Engineer: The target is large ribosomal subunit protein uL23 from an unclassified Candidatus Melainabacteria, possibly just one domain of it.

Target sequence: MAKNISDIIIKPLITEKSTALSQFNKYTFEVAKDASKSAIKNAFEVIFPDRKIKGIQTIKIKGHRRRTKAGYKLPIDSKKAVLTIEGPRIEYFPEVS

Starting minibinder: GDDDDDEEKFFIALFALKVAIVEFAKGKGSVGKLFEKAKKLAKVIKKSKNFERELRQLKHLFDEILKRVKDNPEARKVIIEVLDEILKKLEEQ

Predicted complex (target, then binder):
Amino acid sequence: MAKNISDIIIKPLITEKSTALSQFNKYTFEVAKDASKSAIKNAFEVIFPDRKIKGIQTIKIKGHRRRTKAGYKLPIDSKKAVLTIEGPRIEYFPEVS
Amino acid sequence: GDDDDDEEKFFIALFALKVAIVEFAKGKGSVGKLFEKAKKLAKVIKKSKNFERELRQLKHLFDEILKRVKDNPEARKVIIEVLDEILKKLEEQ
């Protein structure tokens, strides 16, 4: 049974760089660290069935150990995905200001 | 800018609600999760300087989703209740 969509695509990442990329139909999301490109593609298409994916670039983001009073926390790795789409812009995505 | 922060909060909350609705329509989500996301979105819209624009985008999302589930009257009923709850929250003082 496939994972839930929210377990694969966690949230959109909104930065000046990602907002600038949206002008070229490139959208950036935080994704599960173990998500494959095919899993990300399938999840995105369920959320936005009227867009075609032209390409997916994934970038691993390494976590660093953090010290707390009780000790240290384990590193929290994450992954981001930049999706290039064909079709209508995601209309409520923030625009470059 | 303040407007950029409001747009970011709105998009993140709207995206979370859309994903929850899509999961619910596929039989994997829960009604409780829908209303949780709906309450969060309503708070974001209520505090936003872009209230009128965000209300239009909310209604547009629900129109899109209701078309996607036109053949599932039980899912449509719950989704309409979610929209009604958001609108009710926006009218509260």
């Amino acid at each position: 049974m496939a994972k839930n969509i929210s377990d694969i695509i966690i949230k959109p990442l909104i930065t000046e760089k990602s907002t600038a990329l949206s002008q070229f139909n490139k959208y950036t999301f935080e994704v599960a660290k173990d998500a494959s490109k095919s899993a990300i593609k399938n999840a995105f298409e369920v959320i936005f069935p009227d867009r075609k994916i032209k390409g997916i670039q994934t970038i691993k983001i390494k976590g660093h150990r953090r010290r707390t009073k009780a000790g240290y926390k384990l590193p929290i790795d994450s992954k981001k995905a930049v999706l290039t789409i064909e079709g209508p812009r995601i209309e409520y995505f923030p625009e470059v200001s | 800018g303040d407007d950029d922060d409001d747009e970011e909060k709105f998009f993140i909350a709207l995206f979370a609600l859309k994903v929850a609705i899509v999961e619910f329509a596929k039989g994997k989500g829960s009604v409780g999760k829908l209303f949780e996301k709906a309450k969060k979105l309503a708070k974001v819209i209520k505090k936003s300087k872009n209230f009128e624009r965000e209300l239009r985008q909310l209604k547009h999302l629900f129109d899109e989703i209701l078309k996607r589930v036109k053949d599932n009257p039980e899912a449509r009923k719950v989704i309409i209740e979610v929209l009604d709850e958001i609108l009710k929250k926006l009218e509260e003082q």

Analyst: Every structure here is computed, and every effect on binding is a prediction from those structures, not a measurement.

Engineer: Would F11V, F15V, V19L and H60Q together hurt how this binder sticks to the target?

Analyst: Yes, they're predicted to hurt badly, leaving no reliable bound position. In the starting binder's first helix, Phe11 rests against target residues including Ile14, Tyr92, Phe93 and Pro94, while Phe15 covers Pro12, Phe29, Ile47 and Phe48. Valines probably can't fill that hydrophobic surface. But binder Val19, against target Ile5, Ser6 and Ile47, changes too, as does His60, which hydrogen-bonds to target Glu91, so the blame can't be divided.

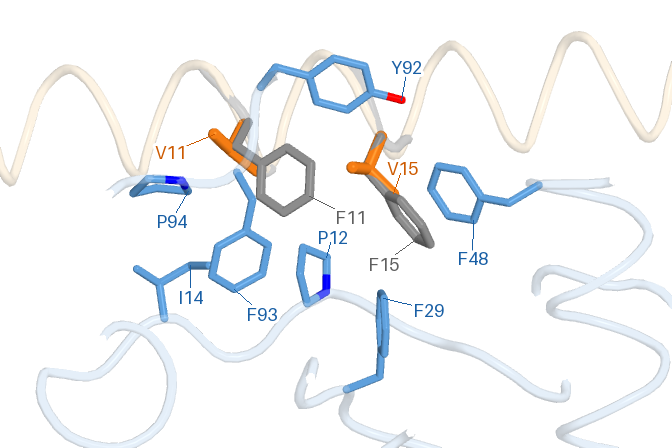
F11V and F15V laid onto the earlier pose, with old side chains gray, new ones orange, and target residues including Phe29, Phe48 and Tyr92 blue. Only one of the repeated predictions is pictured each time, with dashes for its possible hydrogen bonds; the text counts only contacts that most of the models share.

Engineer: Does the variant with E7D, F11N, I12V and K28R bind less well than the running best?

Analyst: Yes, far less well by prediction, with no dependable docking. Replacing binder Phe11 with a small polar asparagine is my main suspect. However, the side chains that met target Pro94 and Pro12, Glu7 and Ile12, also shrink. Binder Lys28, in a loop, only grazed the target's N-terminus.

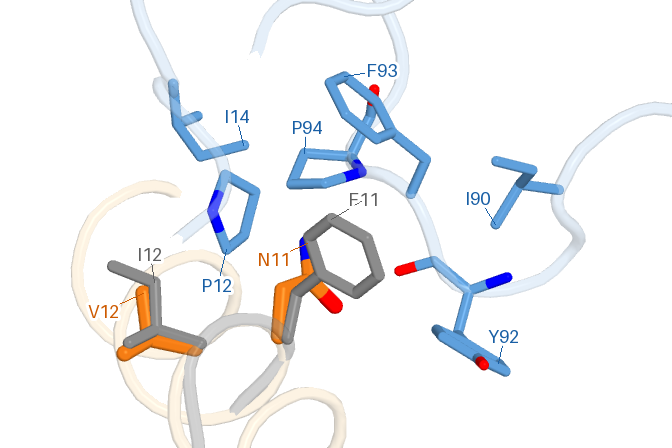
F11N and I12V laid onto the earlier pose, near target Pro12, Ile14, Tyr92 and Phe93.

Engineer: What's the likely effect of L61A?

Analyst: A predicted gain in binding, and it becomes the running best. Position 61, in the binder's third helix, only brushes target Tyr92 as either residue. Yet binder Phe15 and Lys18 now reach that tyrosine, and Glu64 forms a salt bridge with target Arg51, although Phe11 loses target Pro12. The smaller alanine may let its neighbours settle around Tyr92.

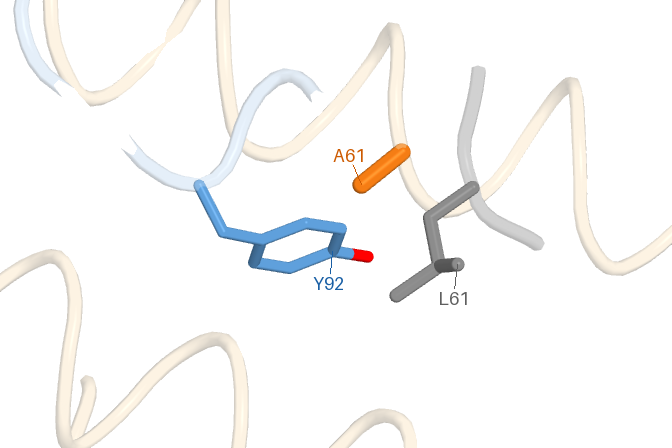
L61A beside target Tyr92.

Engineer: With Ala61 kept, would E8K, I12Q, L14G and E23N hurt?

Analyst: Yes, the predicted loss is large, and no convincing complex forms. Binder Glu23 had hydrogen-bonded to the backbone of target Ile5 and Ser6, and to the Ser6 side chain. Asparagine is shorter and uncharged, so it may fall short. Glycine removes the Leu14 side chain from target Tyr92 and tends to destabilize helices. Binder positions 8 and 12, against target Ile14 and Lys11, could also contribute.

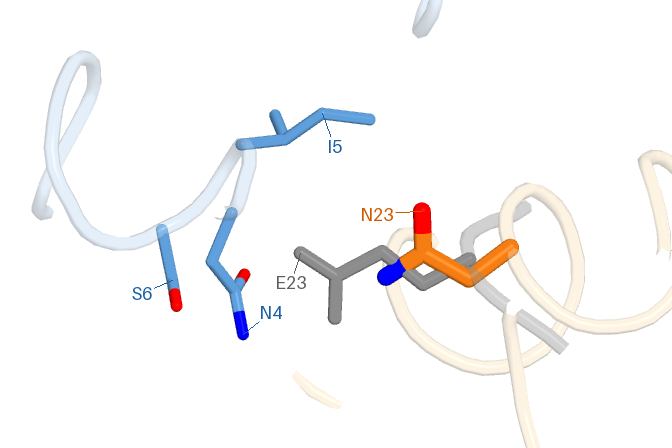
E23N with target Asn4, Ile5 and Ser6.

Engineer: Does the F11L and K18M variant bind less well than the running best?

Analyst: Yes, the prediction is weaker binding. Binder Leu11 picks up target Pro12 but loses Pro94. Met18 stays on target Tyr92 and trades Ile47 for Phe48, while binder Phe15 slips off both Phe48 and Tyr92. Both replacements are hydrophobic, which suggests that shape matters here as well as greasiness.

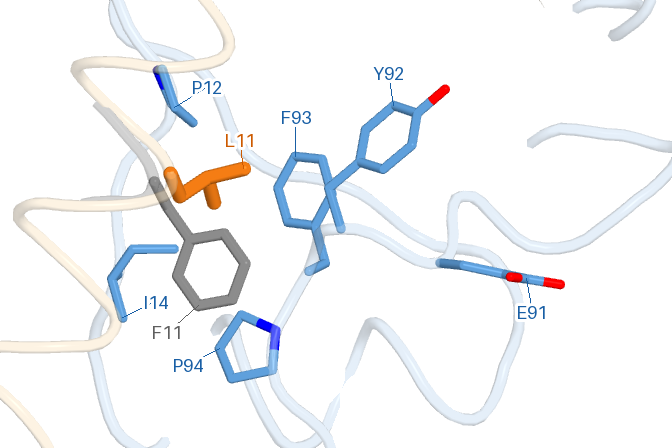
F11L among target Pro12, Ile14, Tyr92, Phe93 and Pro94.

Engineer: What should we expect from D2P with I12T?

Analyst: A modelled gain in binding, so both mutations carry forward. The contacts don't explain it. Binder position 2 has no lasting contact either way, and Thr12 lies against target Lys11 just as isoleucine did. The salt bridge from binder Glu64 to target Arg51 disappears, as does that glutamate's unfavourable closeness to target Asp50.

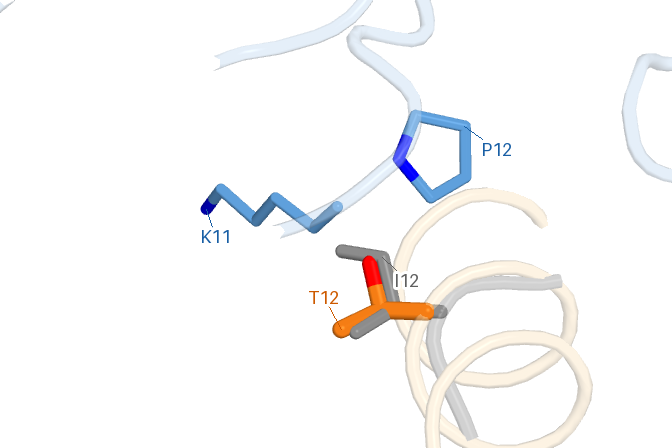
I12T near target Lys11 and Pro12.

Engineer: Would V22Y, E23P, K26I and K28L weaken the binder's hold?

Analyst: Yes, severely, according to a prediction that can't place the binder with confidence. Proline at 23 gives up the hydrogen bonds to target Ile5 and Ser6 and may distort the first helix. Tyrosine could be too bulky where binder Val22 met target Ile5 and Val46. Binder Lys26 also touched Val46, whereas Lys28 was marginal. No single cause is isolated.

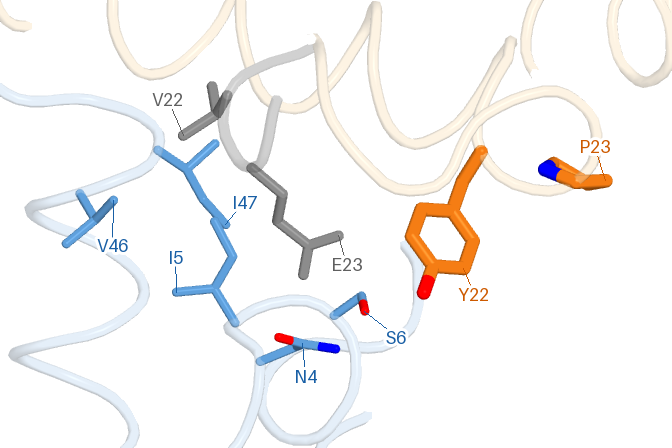
V22Y and E23P laid onto the earlier pose, near target Ile5, Ser6 and Val46.

Engineer: Does the E7L and F11Q variant bind less well than the running best?

Analyst: Yes, it's modelled as much weaker. Binder Leu7 keeps the contact that glutamate had with target Pro94. Gln11 retains target Ile14 and Tyr92 but lets go of Phe93 and Pro94, and binder Lys18 loses Tyr92. A polar amide seems a poor substitute for a ring on this nonpolar patch, though it isn't the only change.

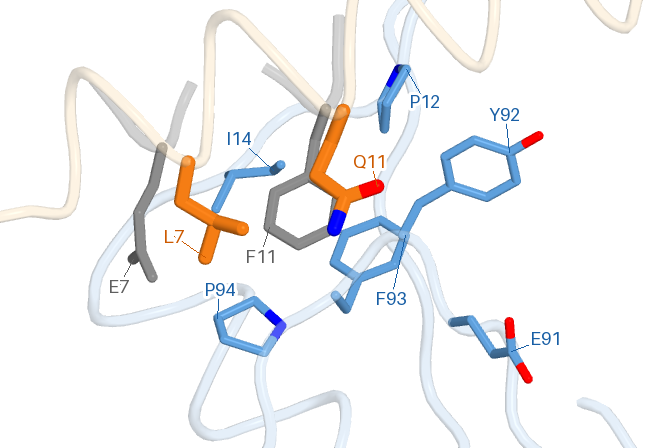
F11Q and E7L with target Ile14, Tyr92, Phe93 and Pro94.

Engineer: What's the likely effect of K18R, Q57Y, K67R and R68Q?

Analyst: They're predicted to give stronger binding, and all four enter the running best. Binder Arg18 keeps lysine's hydrogen bond to the target's Ile47 backbone and its packing against Ile47, Phe48 and Tyr92. It adds a hydrogen bond to Tyr92, despite sitting near the like-charged target Arg51. In the third helix, Gln57 had no stable partner, but Tyr57 leans on target Glu91 and hydrogen-bonds to the backbone of Phe93 and Glu95.

Binder Gln68 swaps arginine's salt bridge with target Asp50 for contact with Pro49, the bridge from Glu64 to target Arg51 returns, and position 67 stays unengaged. The new hydrogen bonds plausibly help, but the credit belongs to the set.

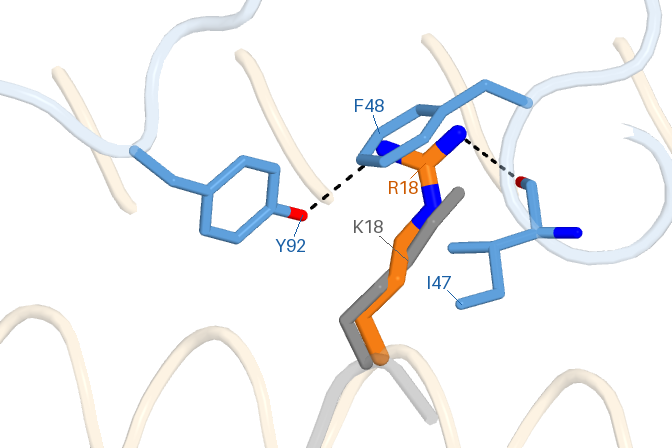
K18R with target Ile47, Phe48 and Tyr92.

Engineer: Would R18Y with Y57R hurt binding?

Analyst: Yes, it's predicted to hurt a great deal. Binder Tyr18 touches the same hydrophobic residues but makes neither of arginine's hydrogen bonds. Arg57 lies against target Tyr92 and Pro94 without tyrosine's backbone bonds, and binder Phe15 loses Tyr92. I infer that packing alone doesn't replace those polar links.

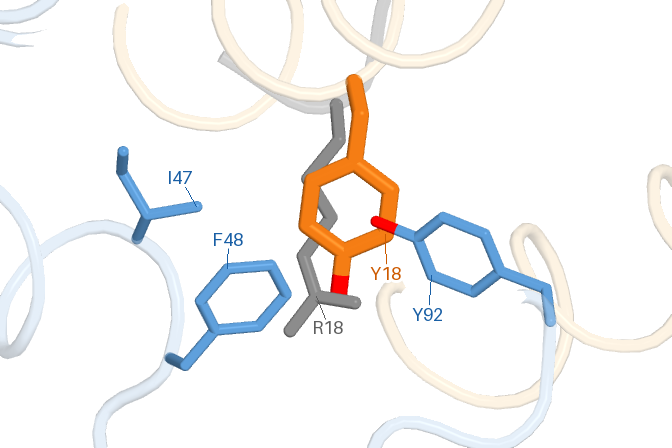
R18Y with target Ile47, Phe48 and Tyr92.

Engineer: Does the variant with E8Q, L14F, R18N and V22T bind less well than the running best?

Analyst: Yes, less well in the prediction. Binder Asn18 still hydrogen-bonds to target Tyr92 but appears too short for Ile47 and Phe48, and binder Phe15 loses Phe48 and Tyr92. Phe14 stays on target Tyr92, Thr22 adds target Ile5 to Val46, and Gln8 exchanges a salt bridge for backbone hydrogen bonds. The lost reach at 18 is a plausible cause, though unproven.

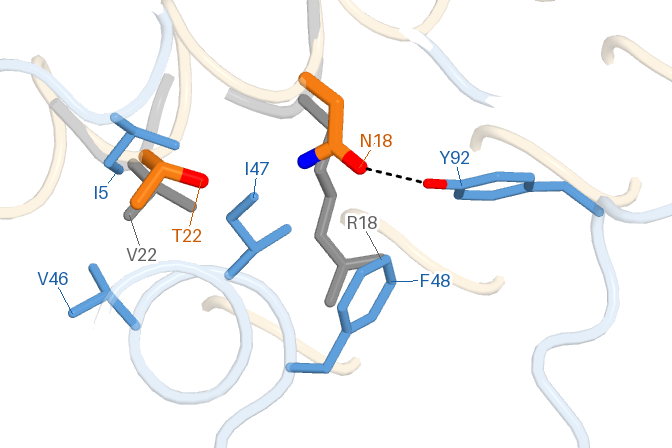
R18N and V22T near target Ile5, Val46, Ile47, Phe48 and Tyr92.

Engineer: What's the likely effect of F11L by itself?

Analyst: A large loss in binding is expected. Leucine touches the same target residues as phenylalanine: Ile14, Tyr92, Phe93 and Pro94. Around it, though, binder Glu8 and Thr12 lose target Lys11, and Phe15 loses Tyr92. The broad ring may hold the helix in place for its neighbours, which fits every replacement tried at 11.

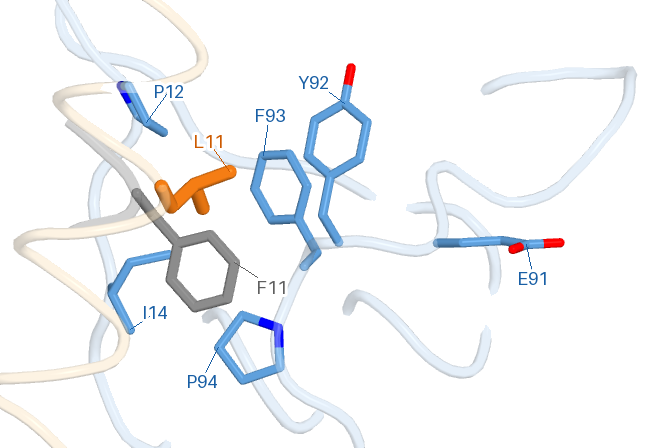
F11L with target Ile14, Tyr92, Phe93 and Pro94.

Engineer: Would E8Q alone hurt?

Analyst: No, it's predicted to have no real effect, so the running best keeps Glu8. Glutamine gives up the salt bridge with target Lys11, stays against Ile14, and hydrogen-bonds to the backbone of Pro12 and Ile14. That looks like an even trade, and suggests the earlier loss with E8Q came from its companions.

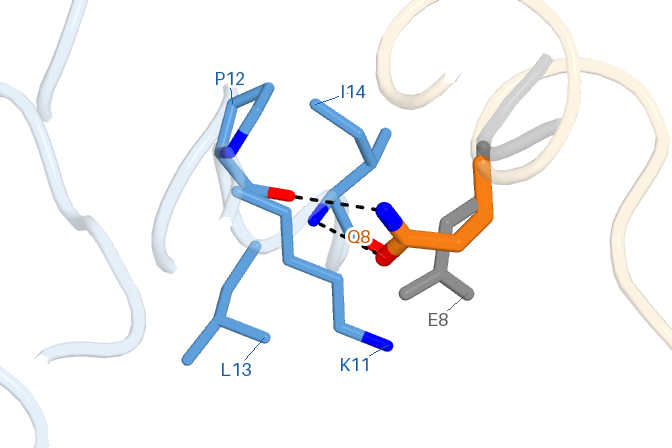
E8Q near target Lys11, Pro12 and Ile14.

Engineer: Does the L14I, V22I, Y57Q and Q68N variant bind less well than the running best?

Analyst: Yes, it's computed to be far weaker. Binder Gln57 bonds to the target's Glu91 backbone in place of Phe93 and Glu95, and Phe15 again loses target Tyr92. Binder Ile14 and Asn68 keep their partners, target Tyr92 and Pro49, while Ile22 extends from target Val46 to Ile5 and Ile47. Losing Tyr57 may matter, but the branched isoleucines could also upset the fit.

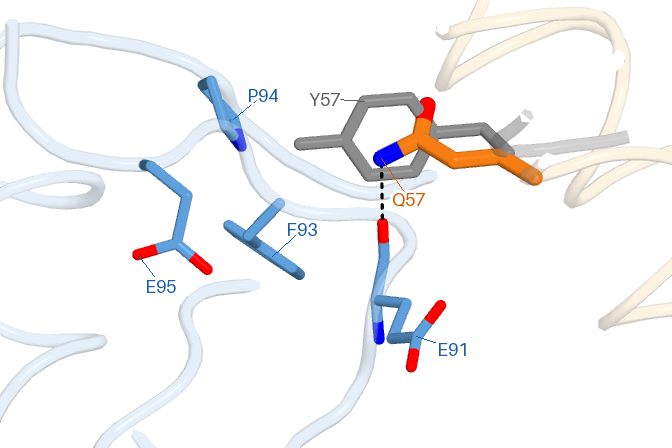
Y57Q with target Glu91, Phe93, Pro94 and Glu95.

Engineer: What's the likely effect of E8A?

Analyst: No real change is expected, and it isn't adopted. Alanine still touches target Ile14, but the salt bridge to Lys11 goes, as does binder Tyr57's bond to the target's Phe93 backbone. Neither seems essential.

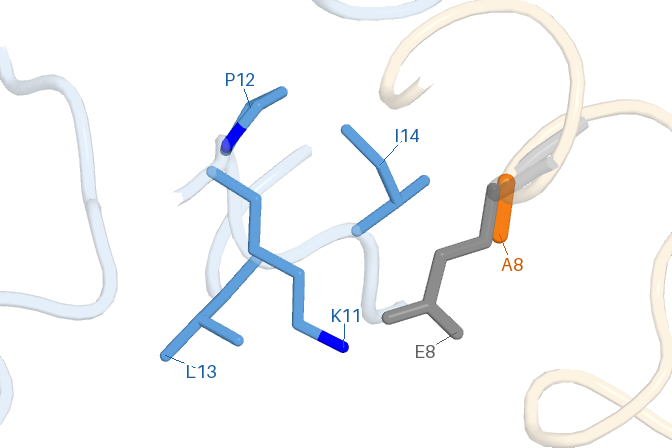
E8A near target Lys11 and Ile14.

Engineer: Would E7M hurt how the binder sticks?

Analyst: No, predicted binding is about the same, so Glu7 stays. Methionine leaves target Pro94 without finding another lasting partner, and the same two links from binder Glu8 and Tyr57 drop away. Position 7 appears peripheral.

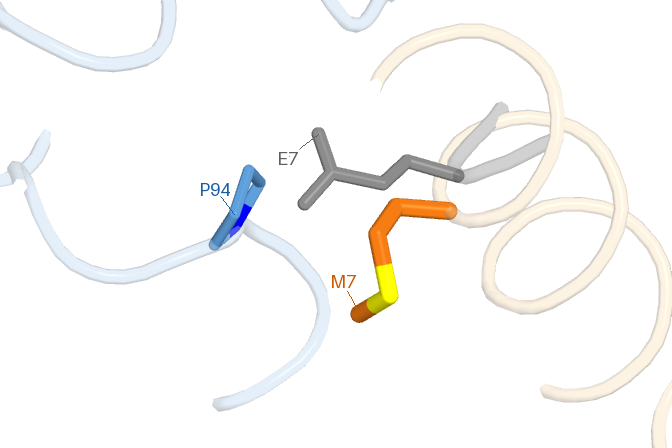
E7M near target Pro94.

Engineer: Which design comes out best overall?

Analyst: The one carrying D2P, I12T, K18R, Q57Y, L61A, K67R and R68Q. It has a confidently modelled interface and is predicted to bind far better than the start.

Final sequence: GPDDDDEEKFFTALFALRVAIVEFAKGKGSVGKLFEKAKKLAKVIKKSKNFERELRYLKHAFDEILRQVKDNPEARKVIIEVLDEILKKLEEQ

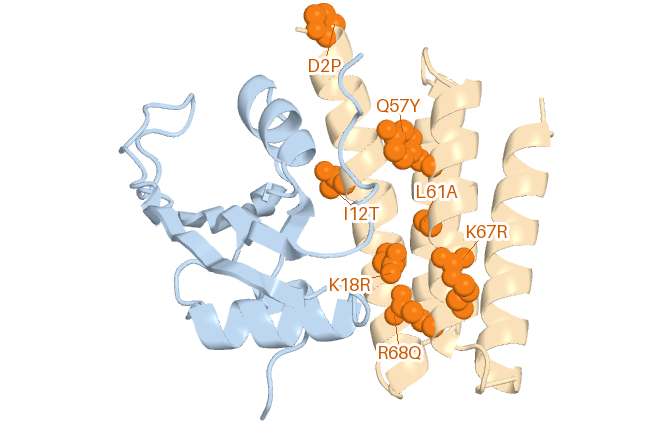
The whole final complex, with the target pale blue, the binder pale orange, and side chains that differ from the start as orange spheres.

Engineer: So what does this target want from a binder?

Analyst: The predictions favor an aromatic centre. Binder Phe11 covers target Ile14, Tyr92, Phe93 and Pro94, and Phe15 spans the surface from Pro12 and Phe29 to Phe48 and Tyr92. Leu14 supports Tyr92, and a small alanine at 61 seems to leave room around it. Val19 and Val22 continue the packing toward target Ile5, Val46 and Ile47.

Around that centre, they favor side chains that can reach the target's backbone: Arg18 for Ile47, Glu23 for Ile5 and Ser6, and Tyr57 near Phe93 and Glu95. That evidence comes from combined mutations, so it is less certain than the case for Phe11 and Ala61. Binder positions 7 and 8 tolerate some change.

They argue against smaller or polar residues at 11, and more tentatively against shrinking 15 or 18, or putting glycine or proline in the contacting stretch of the first helix. Also avoid changes that pull binder Phe15 off target Tyr92, which repeatedly accompany weaker predicted binding.